User: Which surface of the flagellar export chaperone FlgN, from Enterocloster, does this antibody Fv cover?
Target sequence: MRAPAELLPVLVRLADVLKRLNRAEEEKAAAASQGHHQLLDPILTEEQALILELRGLEQRRLSVLKAAGLEQATVSQLLEQEDNEGKERLSPVFEELTQAAGRLRETKESADRILNVRLRQIQHISGLSGGPHYDEYG
Starting Fv: VH: EVQLQQSGAELARPGASVKLSCKASGYTFTDSIMQWVKQRPGQGLEWIGAIFIENGITRYIQNFKGKATLTADKSSSTAYMQLSSLASEDSAVYYCARSAPYEDPGLMRYWGQGTSVTVSS VL: DIVMTQSPASLSMAIGEKVTIRCITSTDVKYSLNWYQQKPGEPPKLLISEVIIRVPGVPSRFSSSGYGTDFVFTIENMLSEDVADYYCLQYGHFPLTFGGGTKLEIK

Co-folded model of the target and the binder:
């Protein structure tokens, strides 16, 4: 069964939010390394807002896939069911998601080390513990 | 069924403040954004700002920074907007709006009925 | 802030005709654009989200297309009940911004 039309807008939005989270983590690391600790509260506040957006979008992604009976499909399985036009639409977005999620993991580890900050709450924000990164399941 | 019940009409003098409320009912969900929209008589829709209910984080369009203050009370499922230093251009209908469960939290699917604010001397 | 250019500002159409409303954004919003309908004395009503997703219960004569910066909203076979104001909204970037609106009337 081909991916539902609703999937693409959700994936595009998810990739955007992940990229914005990466920038927030980089800003956090920069503020800490430069001794600009007064900047940390605004950055952390923005990060928390982005986490809420990410969580809501991940719930929407799962809901869209579940409604189509595709909640267990891997990225490879979804792409296999698409014609060339569908693959051209979806493949770049899945690649972007994979890169953004991977970079976020690395960025969070760097920022945590610099700030000497615990990341327990942040582990829930990535959605990566629950699997927004499709290739991890396939 | 999701419902947003807004407080009643406000009549205010220039320079005063008013606090509008928007009570959500009909279902429980987490990770929600309440948004506020202004509409002057015979005019289009103007976005004011949003509040992330879980943590109280707010966003405003520039024209409303300092004019509007958004707050929320999670225990009563009520969002508030305070408008300060009222002037004639603040006379409008003000709407609250939010998304449904399993939607992009930036969507405005459910709308309150609107609260009319009239500023007169 | 993203500037929204919605056209036309007003439109008079006969019943059965095709209605076309455009929305152009100053910055790429990808799929983060919605269409709202508002009738006098009522709050706005979401008709189409994410450019292409019709809200359940919205008739199939309503549709939308586009991506990025150029979007089109269409009503096939206008009915008298479609008389309303129509707005596009981008939500890809804070602050959210509405188009200026289109007043749709029967000729």
């Amino acid at each position: 069964m081909r991916a539902p039309a609703e999937l693409l807008p959700v994936l595009v939005r998810l990739a955007d939010v992940l990229k914005r989270l990466n920038r927030a983590e980089e800003e956090k690391a920069a503020a800490a390394s430069q001794g600009h600790h007064q900047l940390l509260d605004p950055i952390l506040t923005e990060e928390q807002a982005l986490i809420l957006e990410l969580r809501g979008l991940e719930q929407r992604r799962l809901s869209v896939l579940k409604a189509a009976g595709l909640e267990q499909a891997t990225v490879s399985q979804l792409l296999e069911q698409e014609d060339n036009e569908g693959k051209e639409r979806l493949s770049p977005v899945f690649e972007e998601l994979t890169q953004a999620a991977g970079r976020l993991r690395e960025t969070k580890e760097s920022a945590d080390r610099i700030l000497n900050v615990r990341l327990r709450q942040i582990q829930h924000i990535s959605g990566l513990s629950g699997g927004p990164h499709y290739d991890e399941y396939g | 069924e999701v419902q947003l019940q807004q407080s009643g009409a406000e009549l205010a003098r220039p320079g005063a403040s008013v606090k509008l409320s928007c009570k959500a009912s009909g279902y429980t969900f987490t990770d929600s954004i309440m948004q506020w929209v202004k509409q002057r008589p015979g005019q289009g829709l103007e976005w004011i700002g949003a509040i992330f209910i879980e943590n109280g984080i707010t966003r405003y369009i520039q024209n409303f920074k300092g004019k509007a203050t958004l707050t929320a009370d999670k225990s009563s499922s009520t969002a508030y907007m305070q408008l300060s230093s009222l002037a004639s251009e603040d006379s409008a209908v003000y709407y609250c709006a939010r998304s449904a469960p399993y939607e992009d939290p930036g969507l405005m699917r459910y709308w309150g009925q609107g609260t009319s604010v009239t500023v007169s001397s | 802030d993203i500037v929204m250019t919605q056209s036309p500002a007003s439109l008079s159409m006969a019943i059965g005709e095709k209605v076309t409303i455009r929305c152009i954004t100053s910055t790429d919003v990808k799929y983060s654009l919605n269409w709202y309908q508002q009738k006098p004395g009522e709050p706005p009503k979401l008709l189409i989200s994410e450019v292409i997703i019709r809200v359940p219960g919205v008739p199939s004569r309503f549709s939308s297309s586009g991506y990025g910066t150029d979007f089109v909203f269409t009503i096939e076979n206008m009915l008298s009940e479609d008389v309303a104001d129509y707005y596009c909204l981008q939500y890809g970037h804070f602050p959210l911004t509405f188009g200026g609106g289109t007043k749709l009337e029967i000729k």

Advisor: It covers a mostly helical face with two stretches, roughly Ala5 to Arg20 and Thr45 to Ser63, where small and aliphatic side chains lie among charged ones. The light chain (LC) mainly takes the first, and the heavy chain (HC) the second. Numbering is sequential along each chain, and residues without HC or LC belong to the target. All structures and outcomes here are predictions from modeled interfaces, not measurements.

User: What does the first trial, LC Tyr91→Asp, do?

Advisor: It scores far below the starting design, which remains the parent sequence, meaning the best so far. LC Tyr91 in CDR-L3 only grazes Arg13, and although aspartate could in principle pair with arginine, the variant has no reliable pose. So faint a contact explains little; the ring may support the neighboring loops.

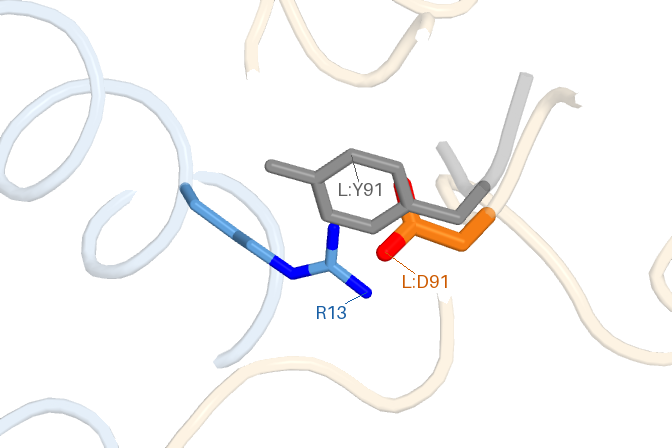
LC Tyr91→Asp beside Arg13, with the old side chain gray, the new one orange and target residues blue. The close-ups each come from a single predicted structure, whose polar contacts are dashed; the text follows the consensus of the predictions, so the two can differ.

User: What about HC Tyr102→Gly with LC Ile52→Glu/Gly92→Leu?

Advisor: This scores far above the parent sequence and takes its place. LC Leu92 rests against Asp16, whereas the glycine made a backbone hydrogen bond to Arg13. HC Gly102 gives up the tyrosine's packing on Gln59 and just brushes Arg60 and Ser63, while LC Glu52 loses the isoleucine's contacts with Ala5 and Pro9. Nearby, LC Ile53 picks up Ala5 and LC His93 hydrogen-bonds to Asp16. A closer CDR-L3 fit may help, but no single replacement can take the credit.

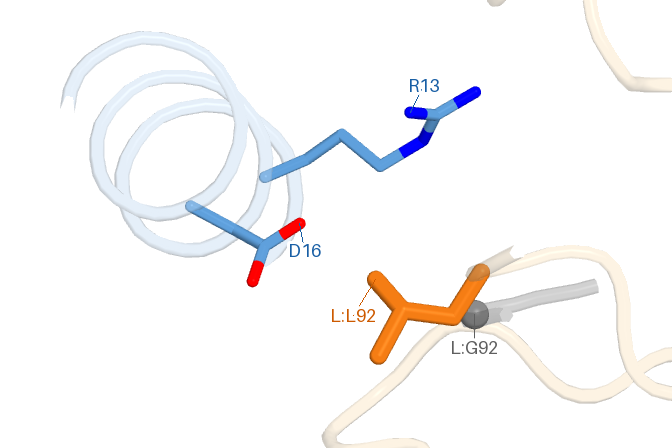
LC Gly92→Leu with target Arg13 and Asp16.

User: How does LC Ile53→Val fare?

Advisor: It scores about level with the parent sequence, which stays. In CDR-L2, isoleucine touches Ala5 and Glu6; valine, one carbon smaller, keeps only Glu6. The Ala5 contact apparently matters little.

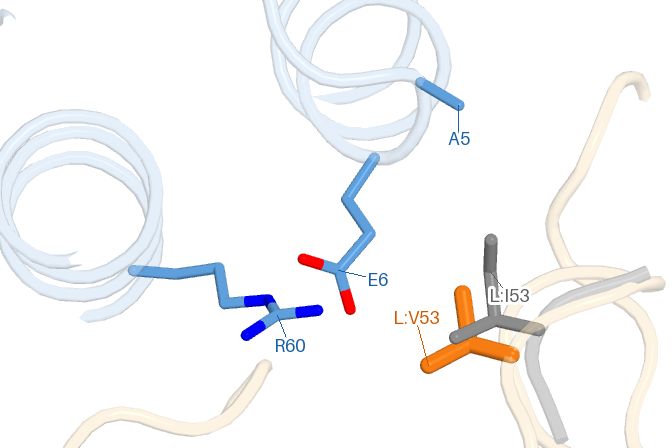
LC Ile53→Val with target Ala5, Glu6 and Arg60.

User: And HC Phe52→Trp/Ile57→Gly/Arg59→Asp, all in CDR-H2?

Advisor: The trio scores far below the parent sequence, with no dependable pose. In the parent, HC Phe52 lies on Ala49, Leu52 and Glu53, HC Ile57 covers Thr45, Gln48 and Ala49, and HC Arg59 forms a salt bridge with Glu46. Tryptophan may crowd the helix, glycine removes a packing side chain, and aspartate could repel Glu46. Their shares cannot be separated.

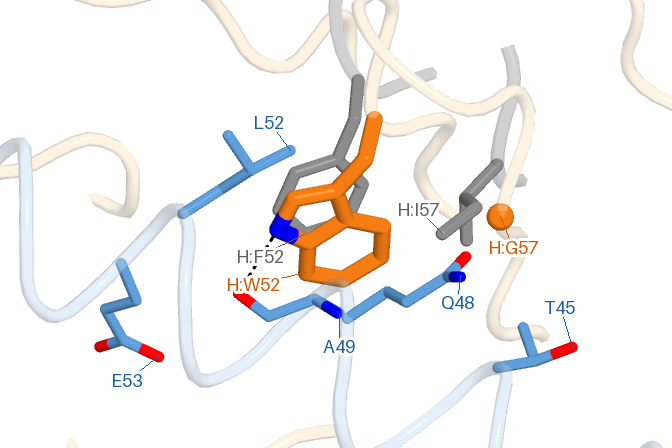
HC Phe52→Trp/Ile57→Gly with target Thr45, Gln48, Ala49, Leu52 and Glu53.

User: What happens with HC Ile57→Trp/Gly106→Asp and LC Leu92→Arg?

Advisor: They score far below the parent sequence, and the Fv cannot be placed with confidence. A bulky ring replaces the isoleucine on Thr45, Gln48 and Ala49. Charges also arrive where HC Gly106 skimmed Arg13 and LC Leu92 met Asp16. Those look complementary, but burying a charge costs hydration unless its partner is well positioned. Either bulk or charge could be responsible.

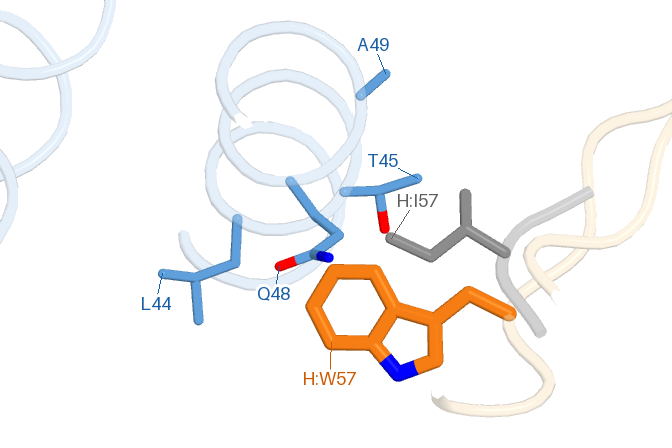
HC Ile57→Trp with target Leu44, Thr45, Gln48 and Ala49.

User: Where does HC Leu107→Asn with LC Leu92→Gly/His93→Ser land?

Advisor: It scores far below the parent sequence and yields no trustworthy pose. The smaller LC residues remove the side chains that met Asp16 and, for LC His93, Arg20. HC Leu107 has no stable target contact but might brace CDR-H3. Since the starting design docks with LC Gly92, that reversion alone is unlikely to explain the lost pose.

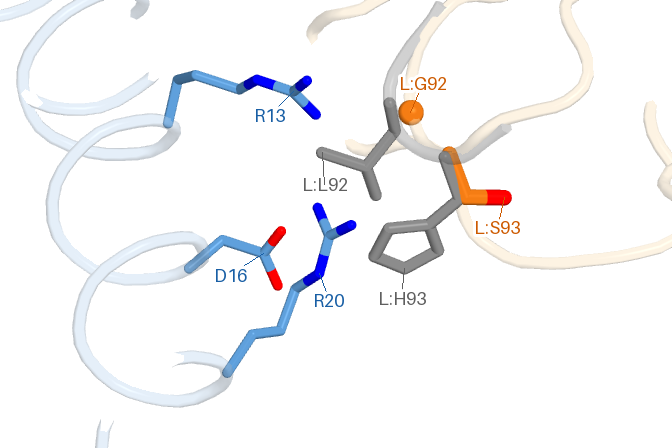
LC Leu92→Gly/His93→Ser with target Arg13, Asp16 and Arg20.

User: How about HC Ile57→Tyr/Pro105→Asp with LC Glu50→Asp?

Advisor: This set also scores far below the parent sequence, leaving the pose uncertain. HC Ile57 on the Thr45 to Ala49 patch again becomes a ring, and HC Pro105, which sits on Gly56 and Leu57, becomes charged. LC Glu50 touches Pro9 and pairs with Arg60, which the shorter aspartate might not reach. Any of these could contribute.

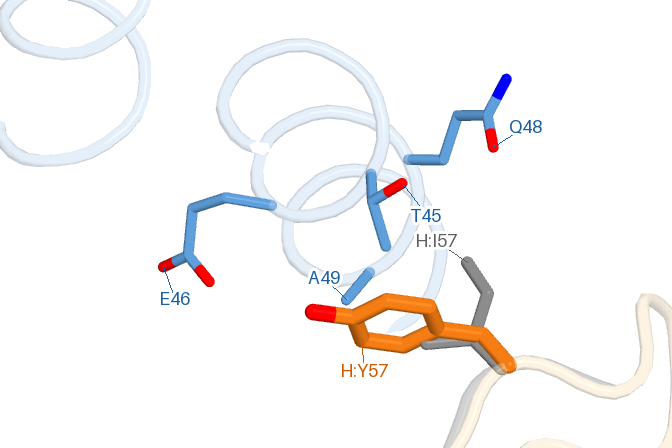
HC Ile57→Tyr laid onto the parent's pose, with target Thr45, Glu46, Gln48 and Ala49.

User: What comes of HC Gly102→Ser/Glu103→Gln/Asp104→Asn in CDR-H3?

Advisor: The variant scores far below the parent sequence, without a convincing pose. HC Gly102 only brushed Arg60 and Ser63, and HC Glu103 only Gly56 and Arg60, but HC Asp104 formed a salt bridge with Arg13 and touched Leu57. Neutralizing both acids plausibly weakens the predicted attraction to these arginines, though serine may also alter the loop.

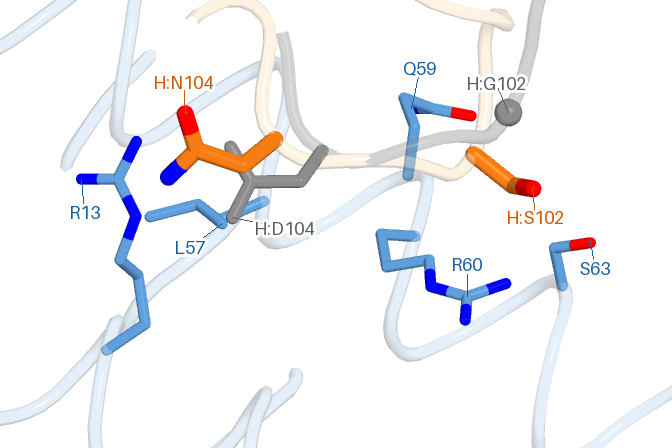
HC Gly102→Ser/Asp104→Asn laid onto the parent's pose, with target Arg13, Leu57, Gln59, Arg60 and Ser63.

User: And HC Glu54→Trp/Asp104→Gly with LC Tyr31→Met?

Advisor: That scores below the parent sequence, and the pose shifts. HC Trp54 packs against Gln48 and Ala49 and hydrogen-bonds to Gln48, replacing the glutamate's Leu52 contact and Arg55 salt bridge. HC Gly104 trades the Arg13 salt bridge and Leu57 contact for a backbone hydrogen bond to Glu53. LC Met31 still covers Leu8, Pro9 and Val12.

HC Phe52 slides from Leu52 and Glu53 toward Thr45, and HC Ile57 leaves Gln48. New hydrogen bonds, from HC Asn55 to Thr45 and LC Ser32 to Arg13, seemingly do not offset these losses.

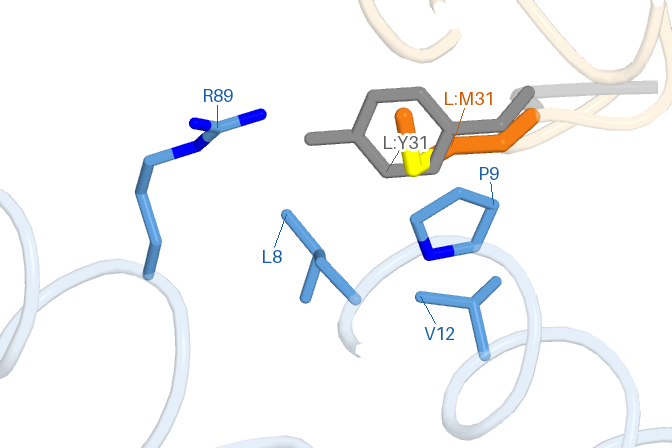
LC Tyr31→Met with target Leu8, Pro9, Val12 and Arg89.

User: What does HC Pro105→Gly do alone?

Advisor: It scores far below the parent sequence. Proline nestles against Gly56 and Leu57, while glycine makes no lasting contact. A helical glycine leaves a shallow hollow that the proline ring probably fills, and the ring may also stiffen CDR-H3.

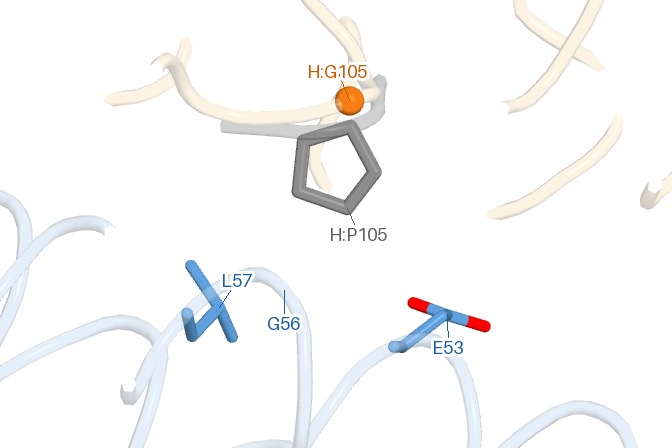
HC Pro105→Gly with target Glu53, Gly56 and Leu57.

User: And LC Tyr31→Arg?

Advisor: Arginine scores far below the parent's tyrosine. The CDR-L1 ring covers Leu8, Pro9 and Val12, whereas arginine holds no steady contact and the Fv adopts a different pose. This nonpolar patch likely suits an uncharged side chain, consistent with methionine keeping those contacts.

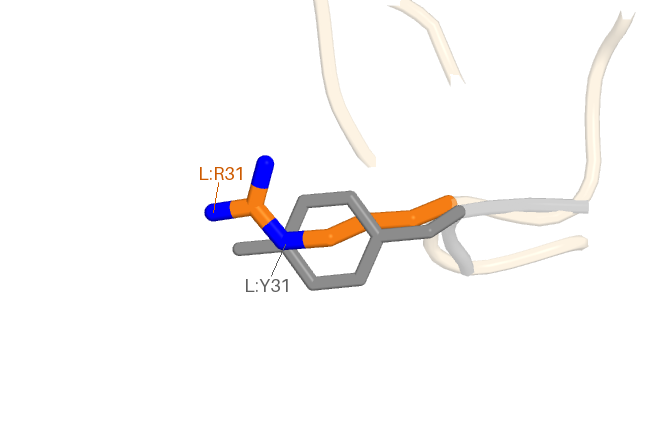
LC Tyr31→Arg, with the old binder laid onto the new pose and no target residue close enough to draw.

User: What is the result of HC Gly106→Phe?

Advisor: It scores above the parent sequence and becomes the new parent. Where glycine hardly reached Arg13, phenylalanine packs against both Arg13 and Glu53. The ring probably fills space between the two helical stretches, and aromatic faces suit arginine's flat, charged end. That appears to outweigh three losses: HC Phe52 on Glu53, HC Asp104 on Leu57, and the LC His93 hydrogen bond to Asp16.

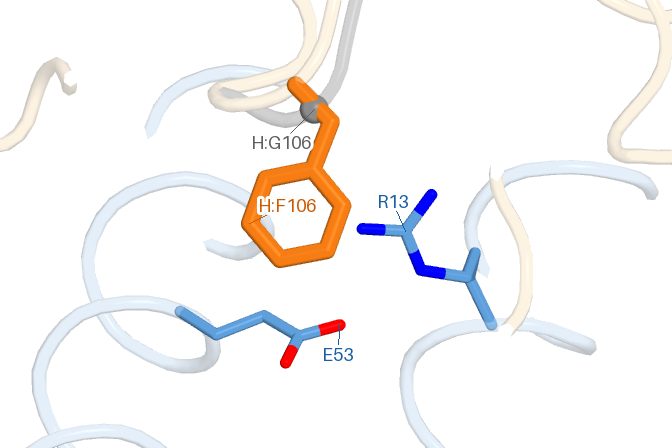
HC Gly106→Phe with target Arg13 and Glu53.

User: How does HC Phe29→Ser/Phe52→Ala/Phe106→Pro compare?

Advisor: It scores far below the new parent sequence. HC Ala52 scarcely reaches Leu52, where the ring covered Ala49 and Leu52, and HC Pro106 keeps Arg13 but loses Glu53. HC position 29 has no steady target contact either way, though its ring may support CDR-H1.

HC Glu54, HC Ile57 and HC Pro105 lose Leu52, Ala49 and Leu57, respectively. HC Arg59 gains a salt bridge with Glu53, HC Asp104 regains Leu57 and LC Leu92 meets Arg13, but these apparently cannot make up for three missing rings.

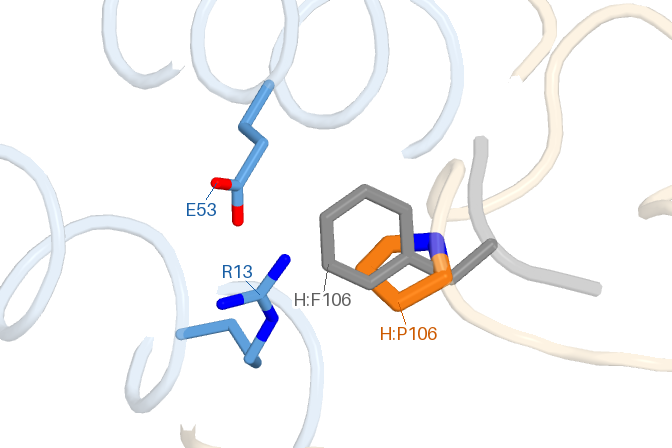
HC Phe106→Pro with target Arg13 and Glu53.

User: What about HC Asp104→Phe?

Advisor: This one scores below the parent sequence. The ring packs on Arg13 and Leu57 but cannot form the salt bridge. Arg13 gains hydrogen bonds from LC Ser32 and the backbones of LC Tyr91 and LC Leu92, while losing its packing with LC Tyr91, and HC Pro105 loses Leu57. Together with the asparagine and glycine variants, this suggests that a negative charge is preferred here.

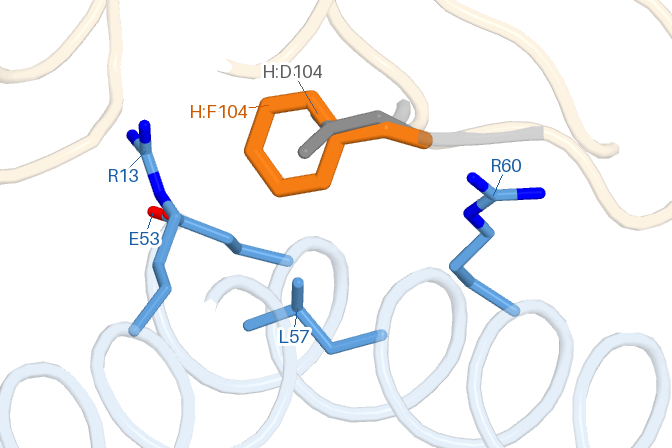
HC Asp104→Phe with target Arg13, Glu53, Leu57 and Arg60.

User: And HC Pro105→Thr?

Advisor: Threonine scores far below the parent's proline. It only grazes Gly56 and loses Leu57. As with the glycine and aspartate variants, the likely deficit is proline's compact nonpolar shape or its restraint on the backbone.

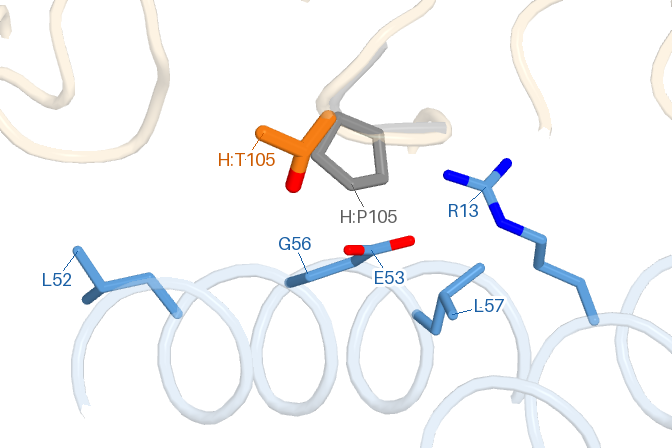
HC Pro105→Thr with target Arg13, Leu52, Glu53, Gly56 and Leu57.

User: How does LC Ser32→Tyr turn out?

Advisor: It scores far below the parent sequence, and no credible pose emerges. The CDR-L1 serine lightly touches Arg13, which other binder side chains already surround, so there may be no room for a tyrosine.

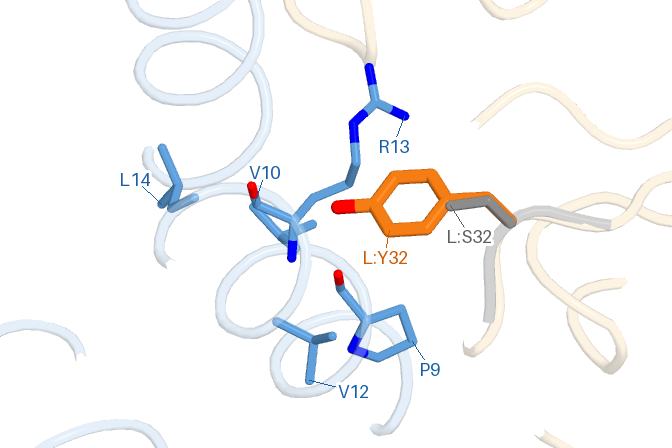
LC Ser32→Tyr laid onto the parent's pose, with target Pro9, Val10, Val12, Arg13 and Leu14.

User: Which design is best overall?

Advisor: The one carrying HC Tyr102→Gly/Gly106→Phe and LC Ile52→Glu/Gly92→Leu. It scores far above the start, with a confidently predicted interface.
Final Fv: VH: EVQLQQSGAELARPGASVKLSCKASGYTFTDSIMQWVKQRPGQGLEWIGAIFIENGITRYIQNFKGKATLTADKSSSTAYMQLSSLASEDSAVYYCARSAPGEDPFLMRYWGQGTSVTVSS VL: DIVMTQSPASLSMAIGEKVTIRCITSTDVKYSLNWYQQKPGEPPKLLISEVEIRVPGVPSRFSSSGYGTDFVFTIENMLSEDVADYYCLQYLHFPLTFGGGTKLEIK

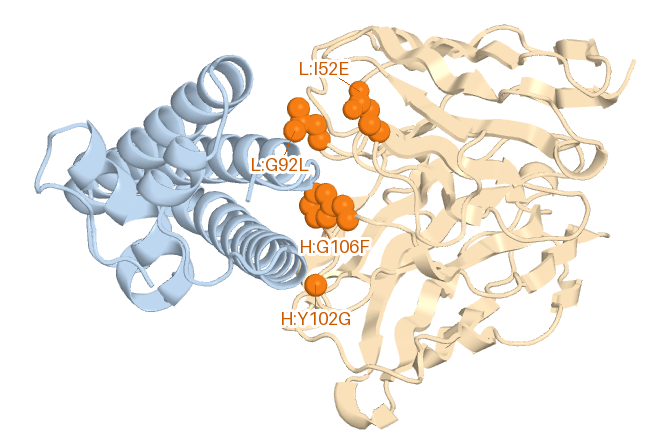
The final complex, with the target pale blue, the binder pale orange and side chains that differ from the start as orange spheres.

User: So what does this target want from a binder?

Advisor: The predictions favor an acid at HC 104 to pair with Arg13, proline at HC 105 on Gly56 and Leu57, and an aromatic ring at HC 106 against Arg13 and Glu53. They also favor tyrosine at LC 31 over Leu8, Pro9 and Val12, tyrosine at LC 91, and a small residue at LC 32. LC 53 accepts isoleucine or valine.

The best model also keeps HC Phe52 and HC Ile57 on the Thr45 to Leu52 stretch, LC His93 on Arg20, and salt bridges from HC Glu54 to Arg55, HC Arg59 to Glu46 and LC Glu50 to Arg60. These positions change only in combinations, so their individual value is less certain.

The predictions argue against charge at LC 31 or LC 91, bulk at LC 32, neutralizing HC Asp104 and replacing HC Pro105.